Recognition of the flagellar protein FliL by a helical minibinder

The target is the flagellar protein FliL from a Glaciecola species; the chain used here may be only one domain of it. FliL proteins are associated with the motor that turns the bacterial flagellum. The binder is a minibinder of 90 residues. Every structure and every effect on binding described here is computed; none has been measured.

Target sequence: MELSMRLLFISLCTCLCLFHANPSLAEDEPAPVGYLSLDPEIVTNYVTGNSSRIGFLRIAIELMVSDLAMIPEAEHHLPLMRAVIIDVIGKKDEAQIKSLTGREALRLDILKELRMALKSELGEDVIKDLFFTKYLYNT
Starting design: MTKDEIRILKKALDFGAEGGIPDFSLKPEGIKFIASLLRKVISGKDAPLFSEKQKRVAREYLKLLEKVAKAKSNEEKDRLEEEFLRKIRQ

Co-folded model of the target and the binder:
């Protein structure tokens, strides 16, 4: 019983020090997001269901960068990002390119691969999200 | 909405009005976020910044997202998108 009282007293003192030393009112403002356009549009091919024809996909991409200050560093890697995007698209077939669910899967695959590539180059997650602002295919 | 969000939405809605495929997530969280932005295009404080053509596309996108949220299969979602594209292309 007395040992329990001493442990309680020590714990109480520690808690009081933490309360006085660490006010919860931090003034940190979350970093503003930025947007990076991958200009010019990406034009690449895909294999049609006919297999004797080559389809073309033309896309415009906006990247949401988690911290606006990181835009210049992300811009320095535009050639890498374009190569990654083209590689991911090149693995898709016509049905995946031409459907709503295939387009969403493509968006998520590109996002995943871009996040990995930039984390490898910059040491941190830079890309928060990705949007297509143009998505045009022909047959 | 931020200045960038407005710019990006204008670009996407203009392309949708030309019969392009809309950009949106099929996960509930993404659908909710995009739907909230589209409602701001239609009737929010920034709505005057958008054209009637852009607002028409935004209304049809919003209807599509509501139907997609209830769809039970990927085939149904893809069919709903084709219906949307027919409406936009008229």
């Amino acid at each position: 019983m007395e040992l329990s009282m001493r442990l309680l007293f020590i714990s109480l003192c520690t808690c009081l020090c933490l309360f006085h030393a660490n006010p919860s009112l931090a003034e940190d403002e979350p970093a503003p997001v930025g947007y990076l356009s991958l200009d010019p549009e990406i034009v690449t091919n895909y294999v049609t269901g006919n297999s004797s024809r080559i389809g073309f996909l033309r896309i415009a991409i906006e990247l949401m960068v988690s911290d606006l200050a990181m835009i210049p560093e992300a811009e320095h890697h535009l050639p890498l990002m374009r190569a990654v995007i083209i590689d991911v698209i090149g693995k898709k077939d016509e049905a995946q390119i031409k459907s709503l669910t295939g387009r969403e899967a493509l968006r998520l695959d590109i996002l995943k691969e871009l996040r990995m590539a930039l984390k490898s180059e910059l040491g941190e997650d830079v890309i928060k999200d990705l949007f297509f602002t143009k998505y045009l295919y022909n047959t | 909405m931020t200045k960038d969000e407005i710019r990006i939405l204008k670009k996407a809605l203009d392309f949708g009005a030309e019969g392009g495929i809309p950009d949106f997530s099929l996960k509930p969280e993404g659908i909710k976020f995009i739907a909230s932005l589209l409602r701001k295009v239609i009737s929010g404080k920034d709505a005057p910044l958008f054209s009637e053509k852009q607002k028409r596309v935004a209304r049809e996108y919003l209807k599509l997202l509501e139907k997609v949220a209830k769809a039970k299969s990927n085939e149904e979602k893809d069919r709903l998108e084709e219906e949307f594209l027919r409406k936009i292309r008229q």

The site combines two surfaces of the target. One is a helical stretch that includes Leu100, Thr101, Arg103, Glu104, Arg107 and Leu108, with Ser99 in the loop beside it. The other is made of strands, with Tyr35, Ser37, Glu62 and Met64 in one part and the run from Asp129 to Leu136 in another. Greasy and aromatic side chains therefore lie close to charges of both signs.

In the starting model, the binder's helix 1 lies along the strands: Asp4 and Ile8 contact target Tyr35, Arg7 and Lys11 form salt bridges with target Glu62, and Phe15 contacts target Lys134, Tyr135 and Leu136. A binder loop, residues 21 to 26, reaches target Arg103, Phe132 and Leu100. Helix 4 places Asn74, Lys77, Asp78 and Glu81 near target Leu100 and Thr101. Each step below is compared with the working design, the best version so far.

1. The first substitution is Asp4Phe, in binder helix 1. It is predicted to be deleterious, and the working design stays as it is. Asp4 rests against target Tyr35. The variant's own placement is too uncertain to say what Phe4 touches. Phenylalanine is larger than aspartate and carries no charge, and either difference may be the cost.

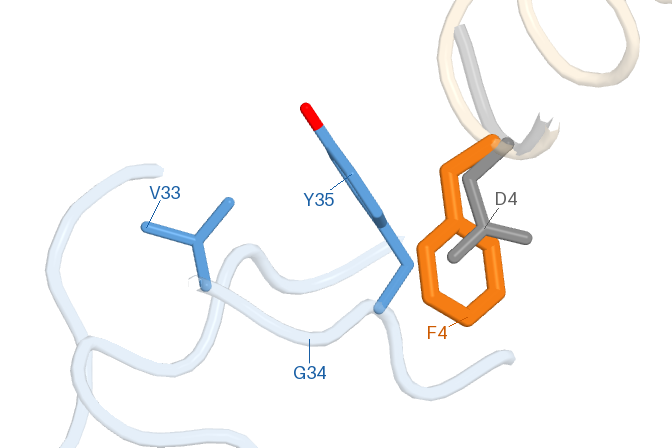
Asp4Phe laid onto the earlier design's pose, with target Val33, Gly34 and Tyr35; the old side chain is gray, the new one orange and the target's residues blue. The close-ups each come from a single predicted structure, whose polar contacts are dashed; a bond that most other predictions lack is treated as absent in the text.

2. This step pairs Ile21Trp, in the binder's loop, with Asn74Gln, in helix 4. The pair is expected to make a weaker binder and is not adopted. Ile21 contacts target Arg103 and Tyr137, while Asn74 contacts target Thr101. No reliable model shows where the new side chains go. Tryptophan's bulk may be hard to fit at 21, but the two changes were made together and their shares cannot be separated.

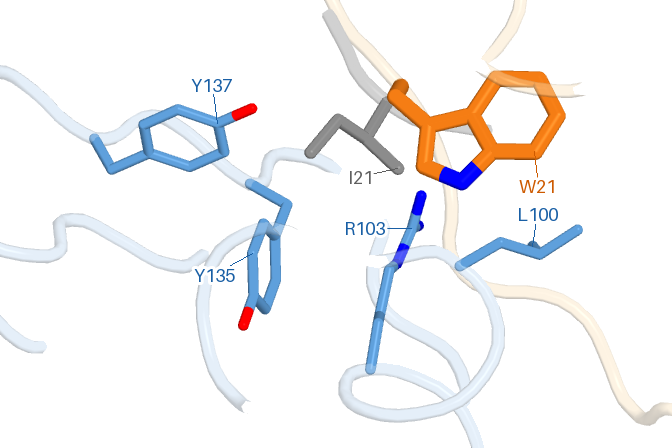
Ile21Trp laid onto the earlier design's pose, with target Leu100, Arg103, Tyr135 and Tyr137.

3. Glu5Tyr changes a helix 1 residue at the edge of the contact with target Tyr35. The predicted effect is negative, so Glu5 remains. In the working design Glu5 makes only a slight contact with Tyr35, and the variant's placement is not dependable. The loss may reflect the bulk of the new ring, though so light a contact explains little by itself.

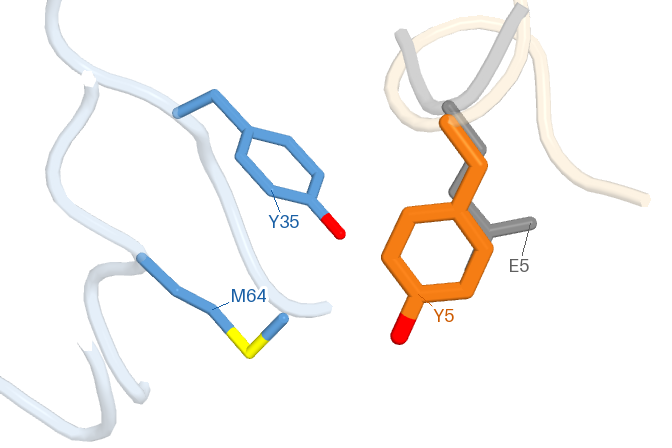
Glu5Tyr laid onto the earlier design's pose, with target Tyr35 and Met64.

4. Glu5Asp keeps the negative charge at the same helix 1 position but shortens the side chain. It too is predicted to be deleterious, and the working design does not change. Glu5 only grazes target Tyr35, and the model of the variant is too unsure to supply a new contact. Since the charge is kept, the shorter reach is the likelier cause.

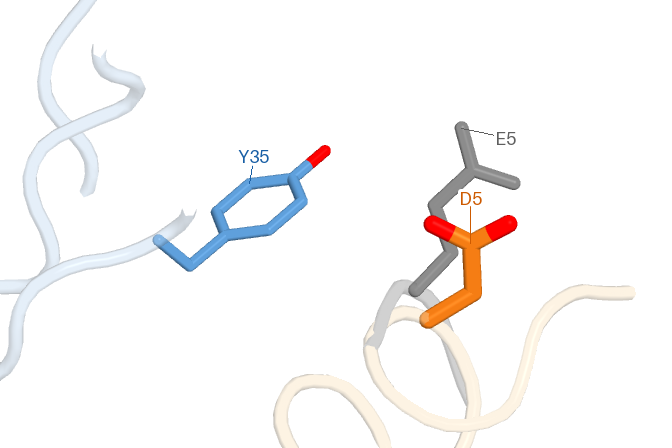
Glu5Asp, with target Tyr35.

5. Asp78Pro falls in binder helix 4, beside the start of the target's helical stretch. The variant is expected to be a weaker binder and is set aside. The side chain of Asp78 hydrogen-bonds to the backbone of target Leu100 and Thr101 and to the side chain of Thr101, and it also contacts Ser99. The variant has no trustworthy pose, but proline has no polar side chain with which to replace those bonds, which probably counts against it.

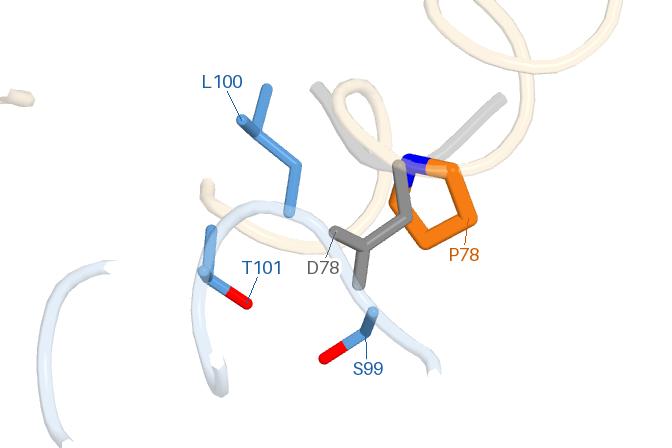
Asp78Pro laid onto the earlier design's pose, with target Ser99, Leu100 and Thr101.

6. Two helix 1 substitutions come together here, Glu5Lys and Phe15Met. Their joint effect is predicted to be negative, and neither is kept. Glu5 lies lightly near target Tyr35; Phe15 contacts target Lys134, Tyr135 and Leu136. The new contacts cannot be read with confidence. One change reverses a charge and the other removes an aromatic ring, and either could be responsible.

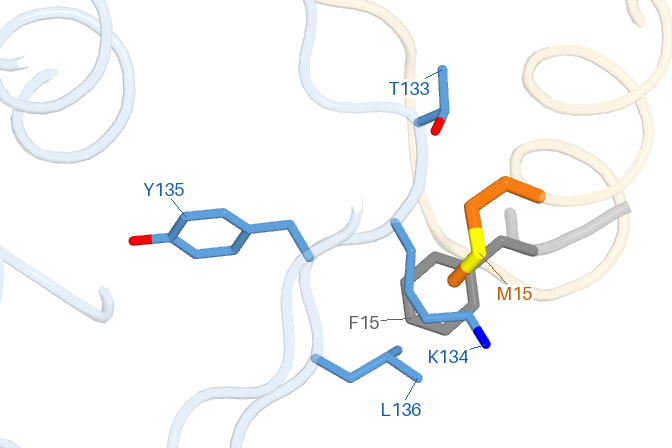
Phe15Met, with target Thr133, Lys134, Tyr135 and Leu136.

7. Asp78Glu returns to helix 4 with a side chain of the same charge, one carbon longer. It is predicted to be deleterious, and Asp78 stays. The aspartate's hydrogen bonds to target Leu100 and Thr101 are the contacts at stake, and the model does not place the glutamate securely enough to show whether any survive. With the charge unchanged, the added length is the probable difficulty.

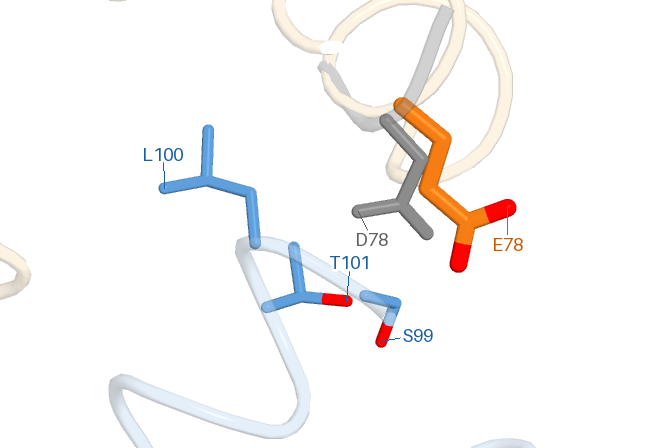
Asp78Glu laid onto the earlier design's pose, with target Ser99, Leu100 and Thr101.

8. Ile21Val trims a greasy side chain in the binder's loop. The predicted effect is positive, and Val21 enters the working design. Ile21 contacts target Arg103 and Tyr137; Val21 keeps Arg103 but not Tyr137, and the whole pose shifts. The listed contacts do not explain the gain, since this residue touches less than before.

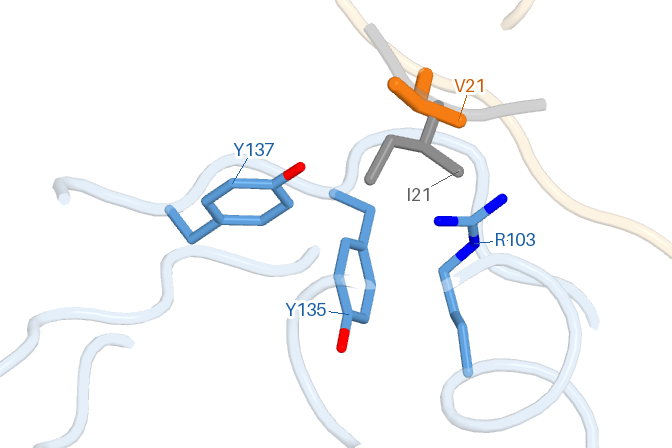
Ile21Val, with target Arg103, Tyr135 and Tyr137.

9. Asp23Ser and Lys27Glu are made together, both in the loop facing the target's helical stretch. The pair is predicted to be strongly beneficial, and both are carried forward. Asp23 has a salt bridge with target Arg103 but also sits near the like charge of target Glu104. Ser23 replaces the salt bridge with a hydrogen bond to Arg103 and keeps its packing on Arg103 and Phe132 and its backbone pairing with Phe132. Glu27 still contacts target Leu108, as Lys27 did. Elsewhere, Glu5 now packs on target Tyr35 and Phe33 on target Met64, while Phe24 loses a backbone hydrogen bond to target Arg107. Relief of the repulsion near Glu104 may help, but the credit belongs to the pair.

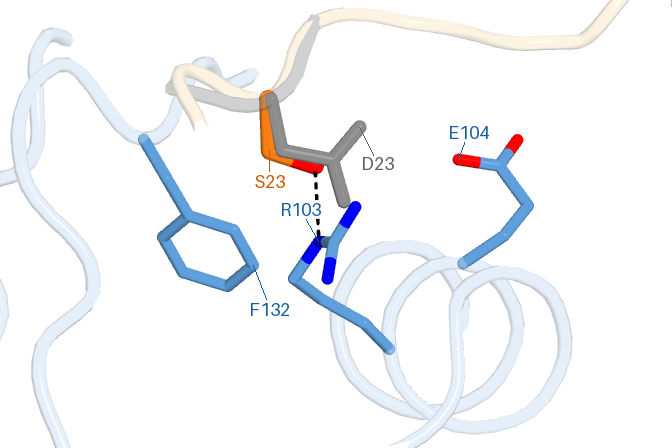
Asp23Ser, with target Arg103, Glu104 and Phe132.

10. Ser23Asn puts a larger, still uncharged polar side chain at the same loop position. It is predicted to be neutral, and the working design keeps Ser23. Asn23 still packs on target Arg103 and Phe132 and keeps the backbone pairing with Phe132, but it loses the hydrogen bond to Arg103. Phe24 regains its backbone hydrogen bond to target Arg107. The loss and the gain may roughly cancel.

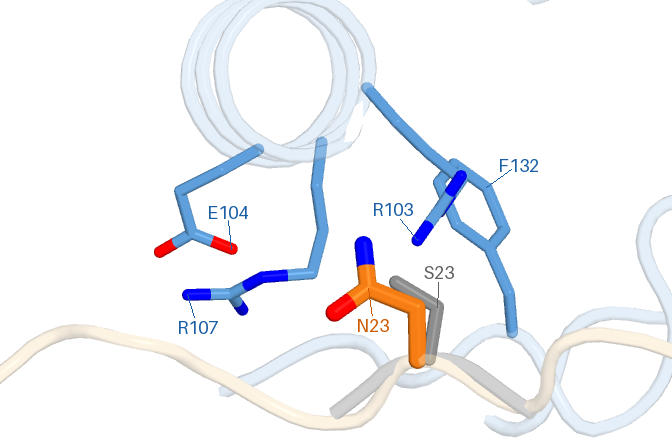
Ser23Asn, with target Arg103, Glu104, Arg107 and Phe132.

11. Glu5Ser replaces the helix 1 glutamate with a small, uncharged residue. The variant is expected to be a much weaker binder, and Glu5 is retained. Glu5 packs on target Tyr35, whereas Ser5 has no lasting contact with the target. Three contacts disappear elsewhere: Ser25 with target Arg107, Glu27 with Leu108 and Phe33 with Met64. Serine is probably too short to hold the Tyr35 contact; why the more distant contacts go is not clear from the model.

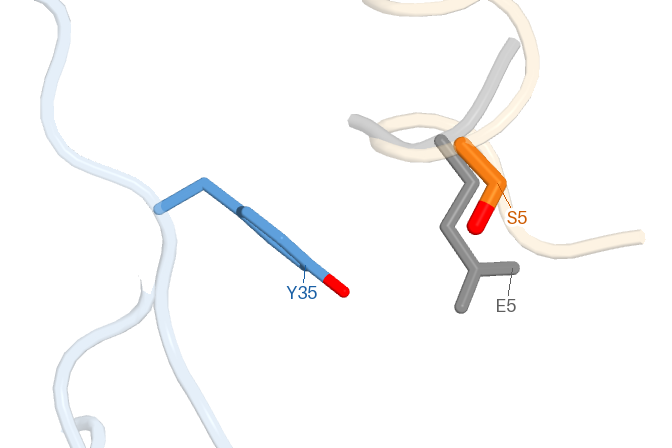
Glu5Ser, with target Tyr35.

12. Leu26Asn exchanges a greasy loop side chain for a polar one. The predicted effect is strongly negative, and the working design keeps Leu26. Leu26 packs on target Leu100 and Glu104, and its backbone hydrogen-bonds to Glu104. Asn26 keeps the backbone bond and the contact with Glu104 but leaves Leu100. Glu5 gains a hydrogen bond to target Tyr35, while Glu81 loses its bond to the backbone of Leu100. A polar side chain is likely a poor substitute beside Leu100.

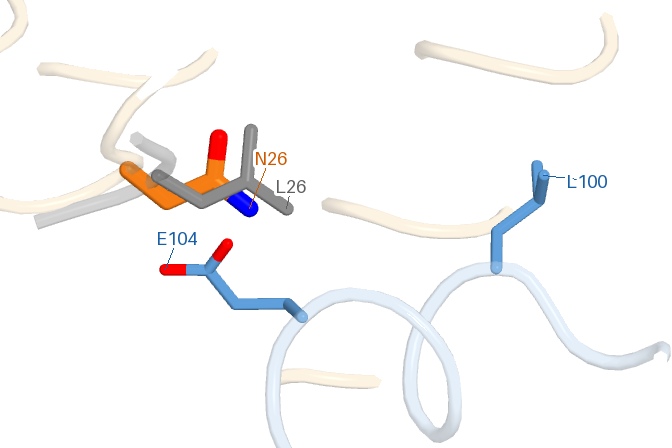
Leu26Asn, with target Leu100 and Glu104.

13. Ala12Asn enlarges a small helix 1 residue that faces the strands. It is predicted to be deleterious, and Ala12 stays. Ala12 packs on target Thr133; the side chain of Asn12 instead hydrogen-bonds to the backbone of Thr133. Val21 also gains contact with target Tyr135. Against this, Glu5 loses target Tyr35, and Ser23 loses both its packing on Arg103 and its backbone pairing with Phe132. The larger side chain may earn its bond at the expense of its neighbors.

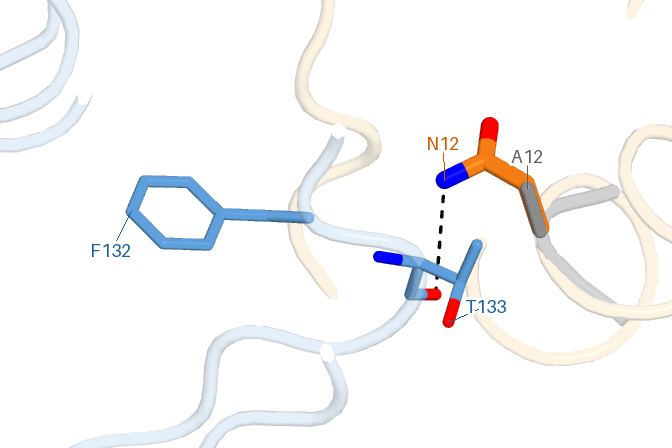
Ala12Asn, with target Phe132 and Thr133.

14. Asp4Glu and Ile8Glu are introduced together in helix 1. The double variant is expected to be a far weaker binder, and neither change is adopted. Asp4 packs on target Tyr35, and Ile8 packs on target Tyr35 and Glu62. No clear pose emerges for the variant. Glu8 would replace a greasy side chain with a negative one near target Glu62, a plausible source of repulsion, but Asp4Glu changed too, so the blame cannot be assigned.

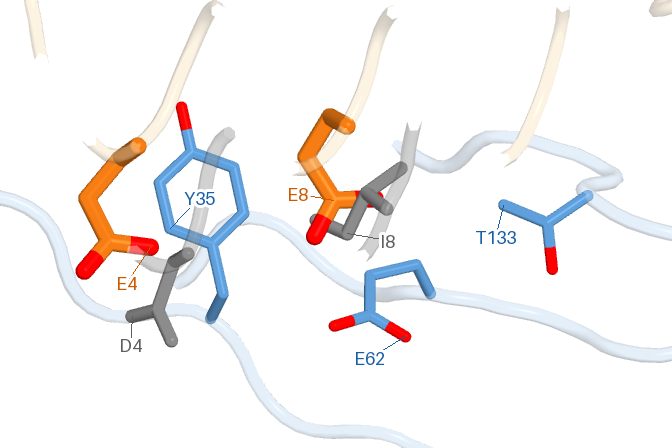
Asp4Glu and Ile8Glu, with target Tyr35, Glu62 and Thr133.

15. Ile34Ala cuts back a greasy side chain in binder helix 2. It is predicted to be neutral, and the working design keeps Ile34. Ile34 packs on target Phe131, while Ala34 makes no stable contact with the target. The isoleucine's contact probably contributes little to the predicted binding.

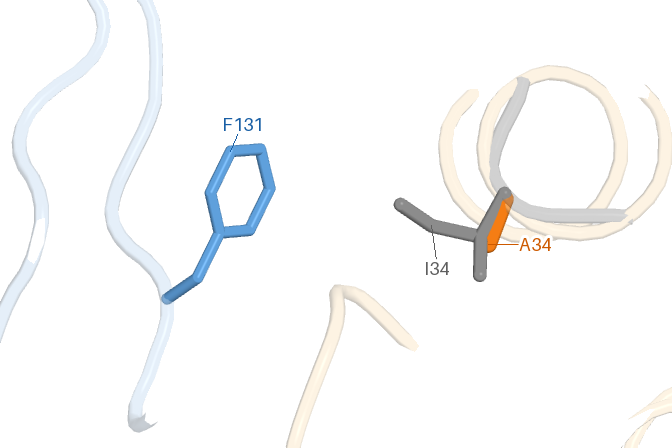
Ile34Ala, with target Phe131.

16. Pro22Phe places an aromatic ring in the binder's loop. The predicted effect is strongly positive, and Phe22 joins the working design. Pro22 is only marginally in contact with target Phe132; Phe22 packs on target Thr133. Glu5 gains a hydrogen bond to target Tyr35, and Val21 gains both packing and a backbone pairing with target Tyr135. In exchange, Phe15 loses Tyr135, and Glu81 loses its hydrogen bond to the backbone of Leu100. The larger greasy surface of phenylalanine likely helps.

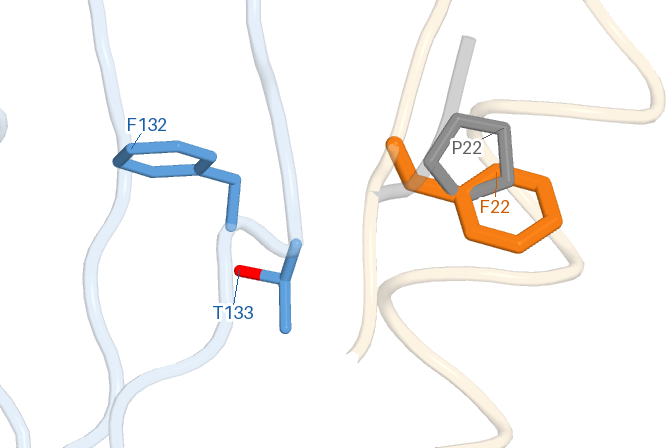
Pro22Phe, with target Phe132 and Thr133.

17. Leu26Pro tests a compact, rigid residue at the loop position facing target Leu100. It is predicted to be deleterious, and Leu26 remains. Pro26 still packs on target Leu100 and Glu104, but the backbone hydrogen bond to Glu104 is gone and the pose shifts. Lys11 gains a salt bridge with target Glu62, and Phe24 and Val68 gain contact with Leu100. Glu5 loses both its contacts with target Tyr35, and Val21 loses its packing on Tyr135. The missing backbone bond is a likely part of the cost.

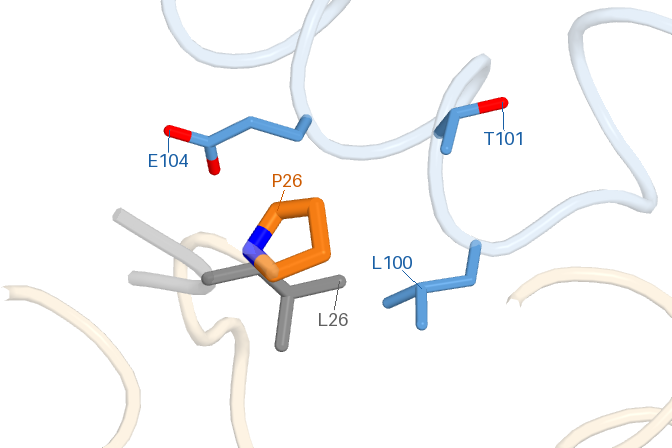
Leu26Pro, with the old binder laid onto the new pose and target Leu100, Thr101 and Glu104.

18. Phe24Trp and Ser25Ile alter two adjacent loop residues. Together they are predicted to be strongly deleterious, and the working design keeps Phe24 and Ser25. Phe24 packs on target Phe131 and Ser25 hydrogen-bonds to target Arg107. In the variant, Trp24 moves to Glu104 and makes a backbone hydrogen bond to Arg107, while Ile25 takes up the packing on Phe131. Glu5 loses its hydrogen bond to target Tyr35. Isoleucine's side chain cannot replace serine's hydrogen bond, which may matter, but the pair does not show which change costs more.

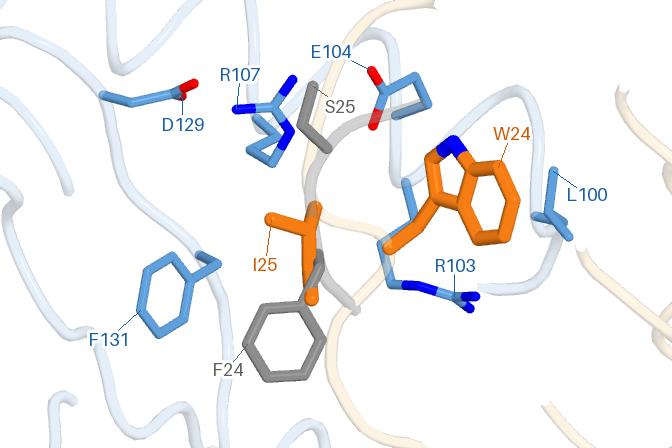
Phe24Trp and Ser25Ile, with target Leu100, Arg103, Glu104, Arg107, Asp129 and Phe131.

19. Val21Ile lengthens the greasy loop side chain by one carbon. It is predicted to be neutral, and Val21 is kept. Ile21 preserves the packing on target Arg103 and Tyr135 and the backbone pairing with Tyr135, and adds contact with target Tyr137. That extra contact seems to bring no predicted advantage.

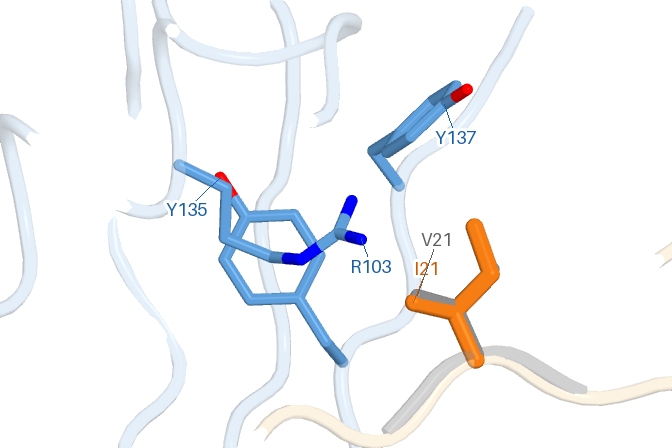
Val21Ile, with target Arg103, Tyr135 and Tyr137.

The best design overall is the one carrying Val21, Phe22, Ser23 and Glu27, and it is predicted to be a far stronger binder than the starting design. Its modelled interface is confident.

Final design: MTKDEIRILKKALDFGAEGGVFSFSLEPEGIKFIASLLRKVISGKDAPLFSEKQKRVAREYLKLLEKVAKAKSNEEKDRLEEEFLRKIRQ

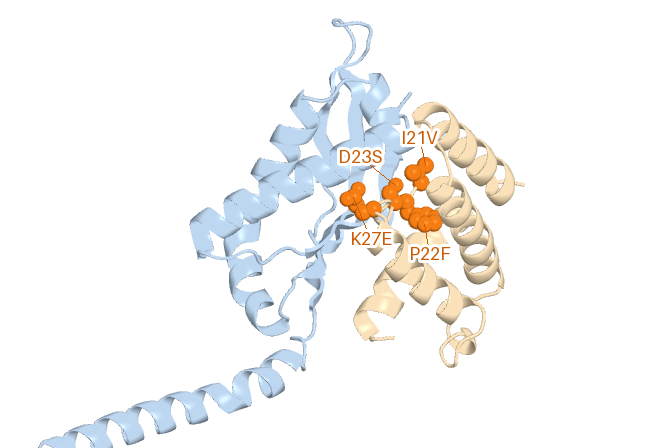
The whole final complex, with the target pale blue, the binder pale orange and the side chains that differ from the start as orange spheres.

What this target wants from a binder, as far as these predictions go, is a loop and two helices that each meet a different chemistry. In the loop, position 22 favors a large aromatic side chain against target Thr133. Position 21 favors a modest greasy one: valine and isoleucine come out level in the later background, although valine did better in the earlier one. Position 23 accepts a small uncharged polar residue, serine or asparagine, beside target Arg103 and Phe132. The aspartate once there was replaced together with Lys27, so its own cost remains uncertain. Position 26 favors leucine, which combines greasy contact with target Leu100 and a backbone bond to Glu104; each replacement gives up one of the two.

In helix 1, position 5 favors glutamate near target Tyr35. Tyrosine, aspartate and serine are each predicted to be worse, as is lysine when paired with a change at 15. Position 12 favors a small residue against Thr133. Asp4 and Ile8 are best left alone near Tyr35 and Glu62, though the harm from glutamate was seen only with both changed. In helix 4, position 78 favors aspartate, whose length and polarity suit the hydrogen bonds to Leu100 and Thr101.

The predictions advise against polar side chains facing Leu100, against lengthening or removing the acid at 78, and against changing Phe24 and Ser25 together. Position 34 appears tolerant. A count of contacts is a poor guide: Val21 improved the prediction while touching less, and Asn12 gained a hydrogen bond yet fared worse.